# Mutating an antibody Fv against a transposon-transfer assisting protein

Our target is a bacterial transposon-transfer assisting protein.

Target sequence: MKNFTVEEINLMCCFNTSSRKRLIDDMKSVTLNDMDGEIAELMYKTVRKLEAMTDAEFEELYIMPDGMVDD

Starting Fv, with VH and VL each numbered sequentially: VH: QVQLQESGPGLVKPSETLSLTCTVSGGSSNIKLWTWIRQPPGKGLEWIGYISKSGSTKYNPSLKSRVTISVDTSKSQFSLKLSSVTAADTAVYYCATTPDTPGTPNLGIDVWGHGTTVTVSS VL: DIQMTQSPSSVSASVGDRVTITCRASQGIGFWLAWYQQKPGKAPKLLIYAAFRLQSGVPSRFSGSGSGTDFTLTISSLQPEDFATYYCQQYYNTPWTFGQGTKVEIK

Here is the predicted structure of the unmutated complex.
Amino acid sequence: MKNFTVEEINLMCCFNTSSRKRLIDDMKSVTLNDMDGEIAELMYKTVRKLEAMTDAEFEELYIMPDGMVDD
Amino acid sequence: QVQLQESGPGLVKPSETLSLTCTVSGGSSNIKLWTWIRQPPGKGLEWIGYISKSGSTKYNPSLKSRVTISVDTSKSQFSLKLSSVTAADTAVYYCATTPDTPGTPNLGIDVWGHGTTVTVSS
Amino acid sequence: DIQMTQSPSSVSASVGDRVTITCRASQGIGFWLAWYQQKPGKAPKLLIYAAFRLQSGVPSRFSGSGSGTDFTLTISSLQPEDFATYYCQQYYNTPWTFGQGTKVEIK
Repeated sequence: MKNFTVEEINLMCCFNTSSRKRLIDDMKSVTLNDMDGEIAELMYKTVRKLEAMTDAEFEELYIMPDGMVDD
Repeated sequence: QVQLQESGPGLVKPSETLSLTCTVSGGSSNIKLWTWIRQPPGKGLEWIGYISKSGSTKYNPSLKSRVTISVDTSKSQFSLKLSSVTAADTAVYYCATTPDTPGTPNLGIDVWGHGTTVTVSS
Repeated sequence: DIQMTQSPSSVSASVGDRVTITCRASQGIGFWLAWYQQKPGKAPKLLIYAAFRLQSGVPSRFSGSGSGTDFTLTISSLQPEDFATYYCQQYYNTPWTFGQGTKVEIK
């Protein structure tokens, strides 16, 4: 499994990444009405990718925990 | 429960090196980042830099050639050295930490020390 | 470097008022924003991290919102202990940078 961009990984690190379900639930809990349109689109696309994968595939992902965007 | 206390000389002469130690106490904590911040009198906050759990350092470019941050986990201490000080370096200096919480969002700067005043004066 | 601009510089408010403080980043920072409260002679205290997440032990009258470049701290009903200076801070990229602060005063 692949296809998370650097921006998507960085976004996911703002949420609970302890499991696929917790990450999806945490991301969906945020009210989109107050959100910048580009961030809202990124949220939507990221959640769709997470929903399309299995828990096993998620556990194989390396999600960088410190949240820093690399140069 | 984690507590931080800064220590070091309160008065430093111009051109000398400011040297501070932060002692971590109050329980076990899995720390990701050890950070120094300062606040000149009556002014806002300025990030100095951090050292990470892996030993990687990041310093404010405005200070970078003058700053060294190090950690000694066996003594539960980390330090700041700032060389070639001037009156502009007079400030309250804070140490701070960020916990290592895998799977949860980074908190930025979580626990702060009490602050120690450093005056640069002849 | 990412510049953080807070507004207003100060607010005079009464107990019970709703207070809103804004913070603008010079470039997009996603959700990587924290809010701190600082009282005179004390260290700052973390209130909000990741733009909208309430730190443990912080009263629920504090809330954060925003993403990208525009962020807001709201105190829904101001209490006497909330008179302090508030700072935003980005931790998207180093150097980490703070806003210049907003002083909330009783009036």

The structures and binding effects we discuss may be plausible, but all are computed and none is measured.

## Step 1: VL F31->N

We begin in CDR-L1, where VL F31 rests against target L11, C14, F15, M35 and I39, and we swap it for asparagine. The variant scores below the starting design. It cannot be placed on the target with confidence, so we have no new contacts to inspect. That patch is hydrophobic, and a small polar amide is probably a poor substitute for a ring. We keep F31.

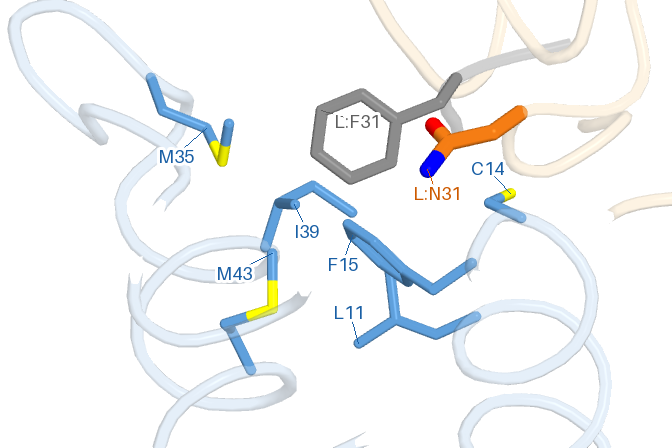
VL F31->N beside target L11, C14, F15, M35, I39 and M43, with the old side chain in gray, the new one in orange and the target's residues in blue. Dashes in these pictures mark polar contacts in a single prediction; a bond that most other predictions lack is treated as absent in the text.

## Step 2: VL F52->P

Over in CDR-L2, VL F52 lies against target F15 and V30. With proline there, predicted affinity is lower, and again no reliable pose emerges. Proline lacks the reach of a phenyl ring and constrains the backbone, and either could matter. The starting sequence remains our working design.

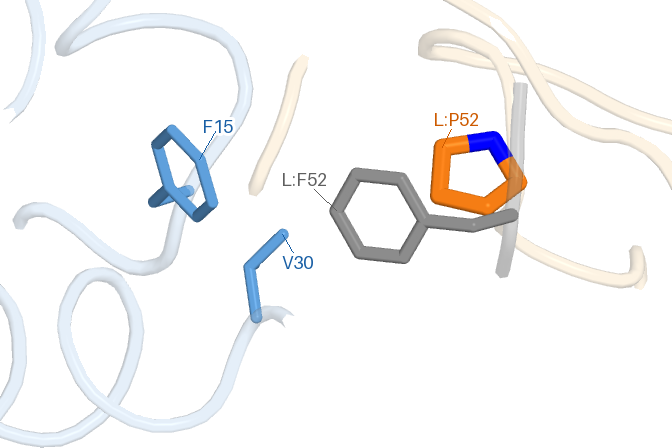
VL F52->P, shown with target F15 and V30.

## Step 3: VL G30->I and VL Y92->R

Now we take two mutations together. VL G30 only grazes target I39, while VL Y92, in CDR-L3, leans on target V69. The pair ranks far higher and becomes the working design.

VL I30 now nestles against target N10, L11 and I39, and VL R92 forms a salt bridge with target E7. So we have added hydrophobic surface where there was no side chain, and a positive charge facing an acidic target. Both make chemical sense, but we cannot divide the credit.

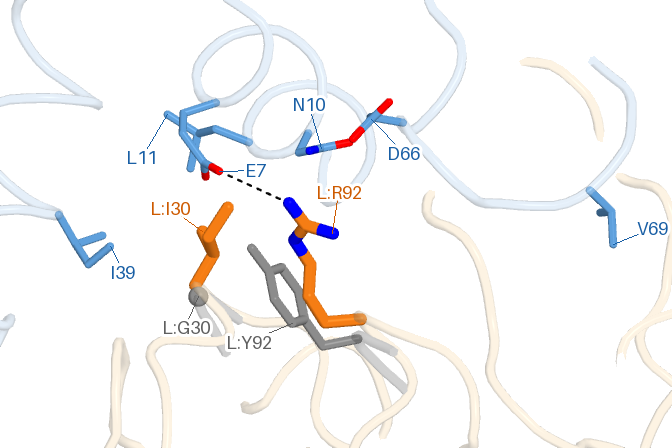
VL G30->I and VL Y92->R, with target E7, N10, L11, I39, D66 and V69.

## Step 4: VH G103->Q

Let's cross to CDR-H3, where VH G103 makes backbone-to-backbone hydrogen bonds with target T17 and S18. Glutamine here is computed to be unfavorable.

Q103 merely brushes target N16 and S18, and the hydrogen bonds at this position are gone. VH P102 picks up a backbone bond to target T17, and VL W96 gains contact with target M68, evidently without making up the loss. The long side chain may disturb the close approach of the two backbones. G103 stays for now.

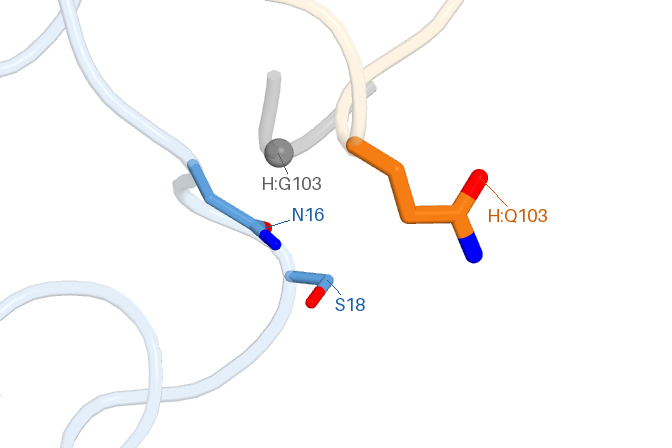
VH G103->Q near target N16 and S18, with the old binder laid onto the new pose.

## Step 5: VH G103->N and VL F31->Y

We return to VH G103, with its backbone bonds to target T17 and S18, and to VL F31, the ring on the hydrophobic patch around target L11. This combination is superior to the working design by the score, so we carry both mutations forward.

The pose shifts. VH N103 bonds through its backbone to target N16, and both touches and hydrogen-bonds to target S18. VL Y31 sits against target N10, L11, C14 and I39. Nearby, VL I30 trades target L11 and I39 for D66, VL A50 reaches target C14, and VL F52 trades target V30 for L11.

Asparagine, being shorter, may fit where glutamine did not, and tyrosine preserves the ring that step 1 removed. Neither mutation is isolated, though.

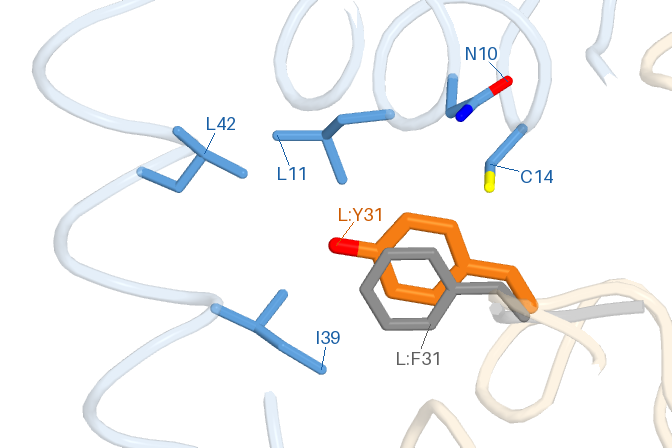
VL F31->Y with target N10, L11, C14, I39 and L42, the old binder laid onto the new pose.

## Step 6: VH P105->N and VL Y31->S

VH P105 contacts target C14 and F15, and VL Y31 covers target N10, L11, C14 and I39. Both become small polar residues. Predicted affinity is much lower, the placement is uncertain, and we keep neither.

Losing the ring at VL 31 echoes step 1, which makes serine a reasonable suspect, although VH N105 may contribute too.

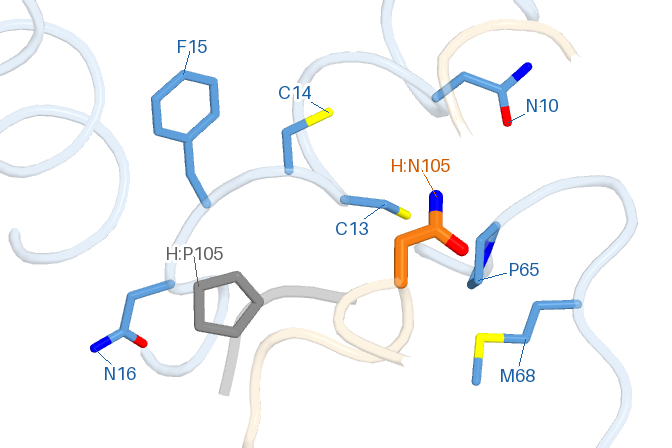
VH P105->N with target N10, C13, C14, F15, N16, P65 and M68, the variant laid onto the earlier design's pose.

## Step 7: VL Y49->I and VL A50->E

These two neighbors both face target C14: framework residue VL Y49 only lightly, VL A50 more closely. The double mutant scores far below the working design and is set aside.

We have no dependable pose, but glutamate would crowd a charge against a largely nonpolar spot on an already acidic protein. Removing the tyrosine could also unsettle the loop.

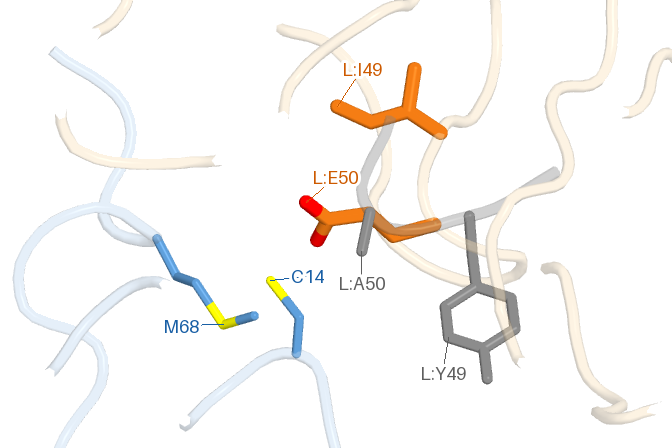
VL Y49->I and VL A50->E, alongside target C14 and M68.

## Step 8: VL R53->E

Consider what VL R53 does. It hydrogen-bonds to the backbone of target C14, lies along target F15 and V30, and forms a salt bridge with target D26. Reversing its charge is computed to be strongly unfavorable, and leaves no trustworthy pose.

Glutamate cannot donate that hydrogen bond, and it would probably repel D26. As a single mutation, this is direct evidence for keeping the arginine.

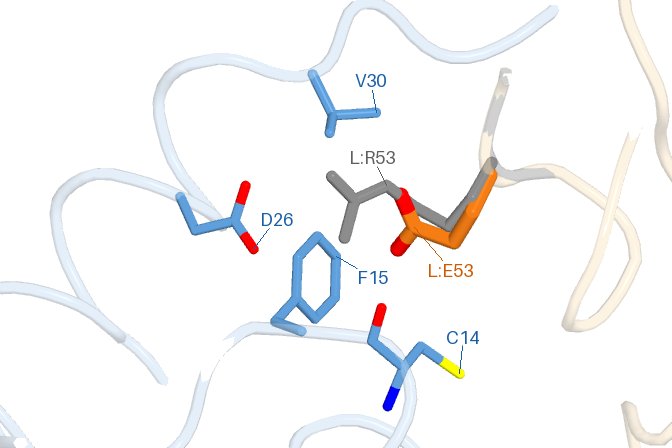
VL R53->E with target C14, F15, D26 and V30, the variant laid onto the earlier design's pose.

## Step 9: VL Y49->S and VL R53->F

Here VL Y49, at the edge of target C14, shrinks to serine, while VL R53, the partner of target C14 and D26, becomes aromatic. The result ranks far lower, with its position on the target unresolved, so the working design stands.

Phenylalanine might suit target F15 and V30, but it offers neither a salt bridge nor a hydrogen bond. The mutation at VL 49 could share the blame.

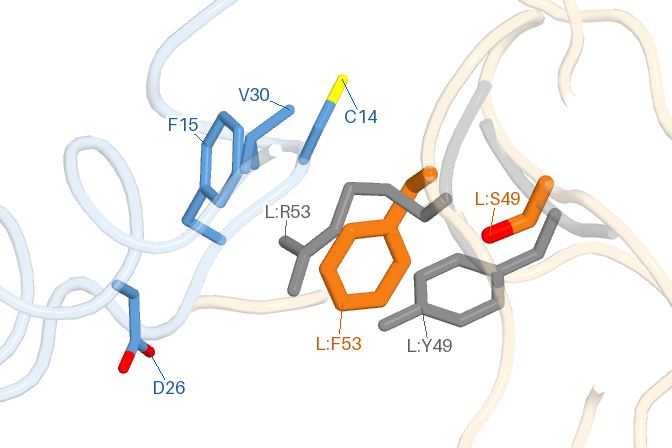
VL Y49->S and VL R53->F, with target C14, F15, D26 and V30.

## Step 10: VH S52->K and VL Y91->W

We move to the target's tail. VH S52, in CDR-H2, skims target D70 and D71, and VL Y91 has only a faint contact with target M68. By the score, this pair is greatly inferior, and we drop it.

Yet VH K52 meets target D71 in a salt bridge, and VL W91 still skims target M68. The pose shifts, but these contacts do not explain the loss. Notice that a new salt bridge is no guarantee of a better design.

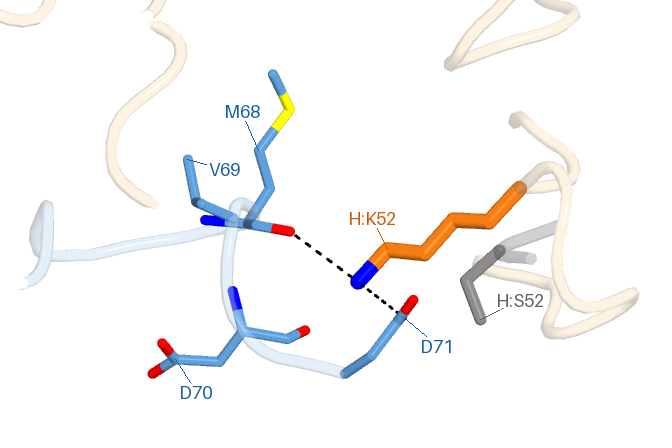
VH S52->K, shown with target M68, V69, D70 and D71.

## Step 11: VL F52->W

VL F52 is by now surrounded by target L11, C14, F15 and L32. Enlarge it to tryptophan, and predicted affinity falls sharply, with no convincing pose.

The indole may simply be too big. Together with the proline in step 2, this suggests a site that suits phenylalanine's size and shape, and F52 stays.

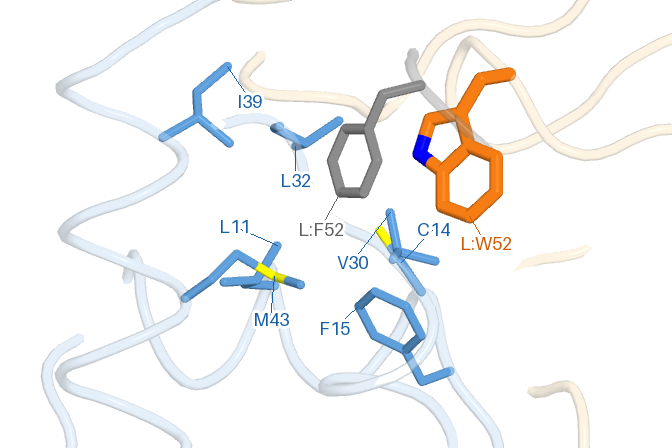
VL F52->W among target L11, C14, F15, V30, L32, I39 and M43.

## Step 12: VL R53->K and VL Y91->W

This time VL R53, which bridges to target D26 and bonds to target C14, keeps its charge as lysine. VL Y91, at the fringe of target M68, again becomes tryptophan. The variant scores far below the working design, cannot be reliably placed, and is discarded.

Lysine may be unable to serve both partners as arginine's broad guanidinium does. But VL W91 also accompanied the large loss in step 10, so either mutation could be responsible.

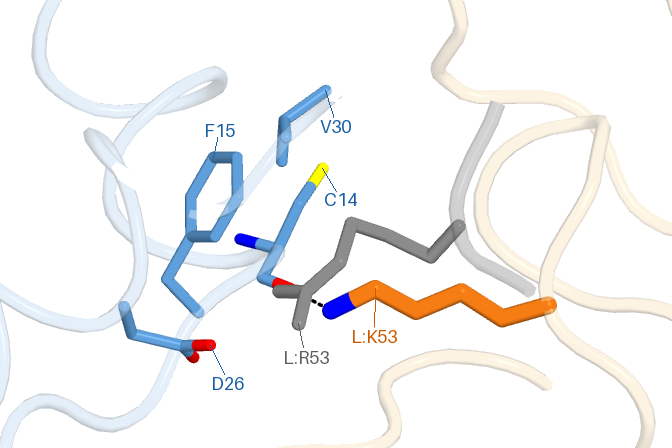
VL R53->K, with target C14, F15, D26 and V30.

## Step 13: VH P105->K

Back in CDR-H3, we replace VH P105, which touches target C14 and F15, with lysine. Predicted affinity is higher, and this becomes the working design.

VH K105 makes a backbone-to-backbone hydrogen bond with target C13 and lies against target C13, T17 and P65. VH N103 gains a backbone-to-backbone bond with target N16, while VH T104 bonds to the backbone of target C13 and contacts target C14.

No salt bridge appears. More likely, removing proline frees a backbone NH and lets the loop settle, while the long side chain adds contact. Asparagine also has that NH, but in step 6 it was shorter and came paired with the loss of VL Y31.

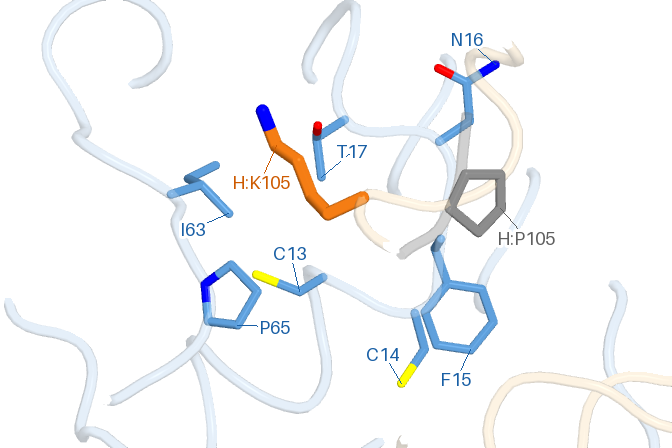
VH P105->K with target C13, C14, F15, N16, T17, I63 and P65.

## Step 14: VL I30->P

At this point VL I30 rests on target N10. Proline in its place ranks lower, so isoleucine stays.

P30 still touches N10, and VL W32 now reaches it too, but VH T104 loses its contact with target C14. Proline may alter the loop enough to nudge the interface, though the contacts give only a weak explanation.

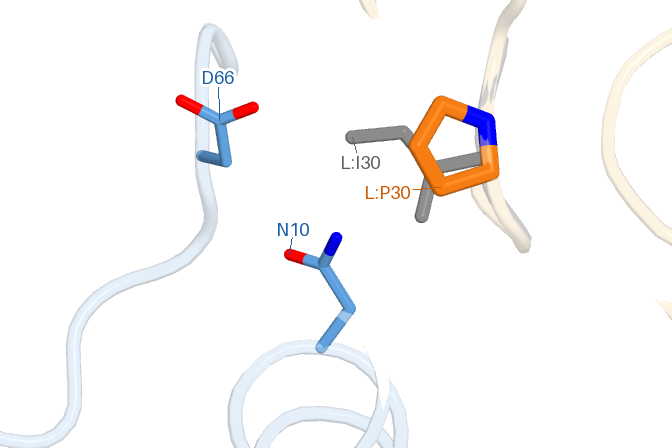
VL I30->P, shown with target N10 and D66.

## Step 15: VL R53->H and VL R92->K

VL R53 still engages target C14, F15, D26 and V30. VL R92 no longer bridges to target E7, and just grazes target D66 and G67. Replacing both is computed to be highly unfavorable, and the pose becomes uncertain.

Histidine is shorter than arginine and mostly neutral, so the likelier cause lies at VL 53, although the pairing prevents proof. We retain both arginines.

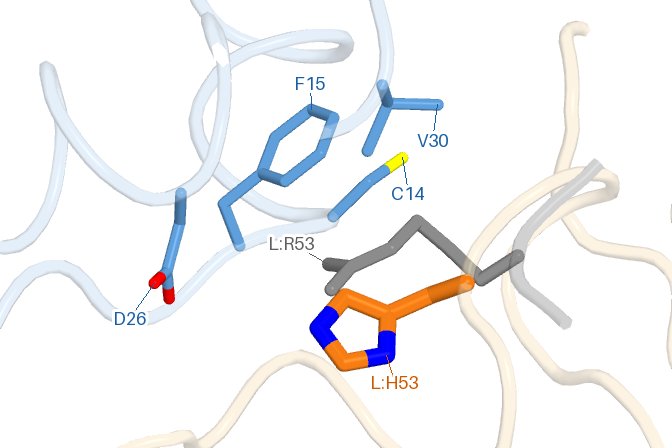
VL R53->H, with target C14, F15, D26 and V30.

## What this target wants

The best design is the one from step 13, carrying VH G103->N and P105->K with VL G30->I, F31->Y and Y92->R. It ranks far higher than the start, and its predicted interface is confident.

Final sequence: VH: QVQLQESGPGLVKPSETLSLTCTVSGGSSNIKLWTWIRQPPGKGLEWIGYISKSGSTKYNPSLKSRVTISVDTSKSQFSLKLSSVTAADTAVYYCATTPDTPNTKNLGIDVWGHGTTVTVSS VL: DIQMTQSPSSVSASVGDRVTITCRASQGIIYWLAWYQQKPGKAPKLLIYAAFRLQSGVPSRFSGSGSGTDFTLTISSLQPEDFATYYCQQYRNTPWTFGQGTKVEIK

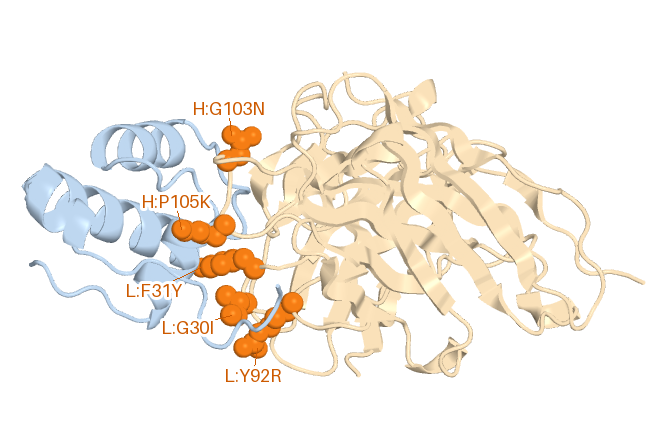
The whole final complex, with the target in pale blue, the binder in pale orange and the side chains that differ from the start as orange spheres.

The predictions favor aromatic cover around target C14. That means a ring at VL 31 against target L11, C14 and I39, and phenylalanine at VL 52 against target L11, F15, V30 and L32, with VL W32 and a small A50 alongside. They favor arginine at VL 53, linking the backbone of target C14 to D26; every variant that replaces it scores far lower.

In CDR-H3, they favor a loop that can hydrogen-bond to the backbone of target C13 and N16, here through VH N103, T104 and K105. Isoleucine at VL 30 and arginine at VL 92 arrive together with a large predicted gain, although the arginine's salt bridge does not last. VL framework residues S63, S65, G66 and T72 add untested contacts around target N33, M35 and D36.

The predictions argue against small polar residues at VL 31, proline or tryptophan at VL 52, proline at VL 30, glutamine at VH 103 and an acid at VL 53. Glutamate at VL 50, tryptophan at VL 91, lysine at VH 52 and replacements for VL Y49 appear only in losing pairs, so they call for caution without a separate verdict.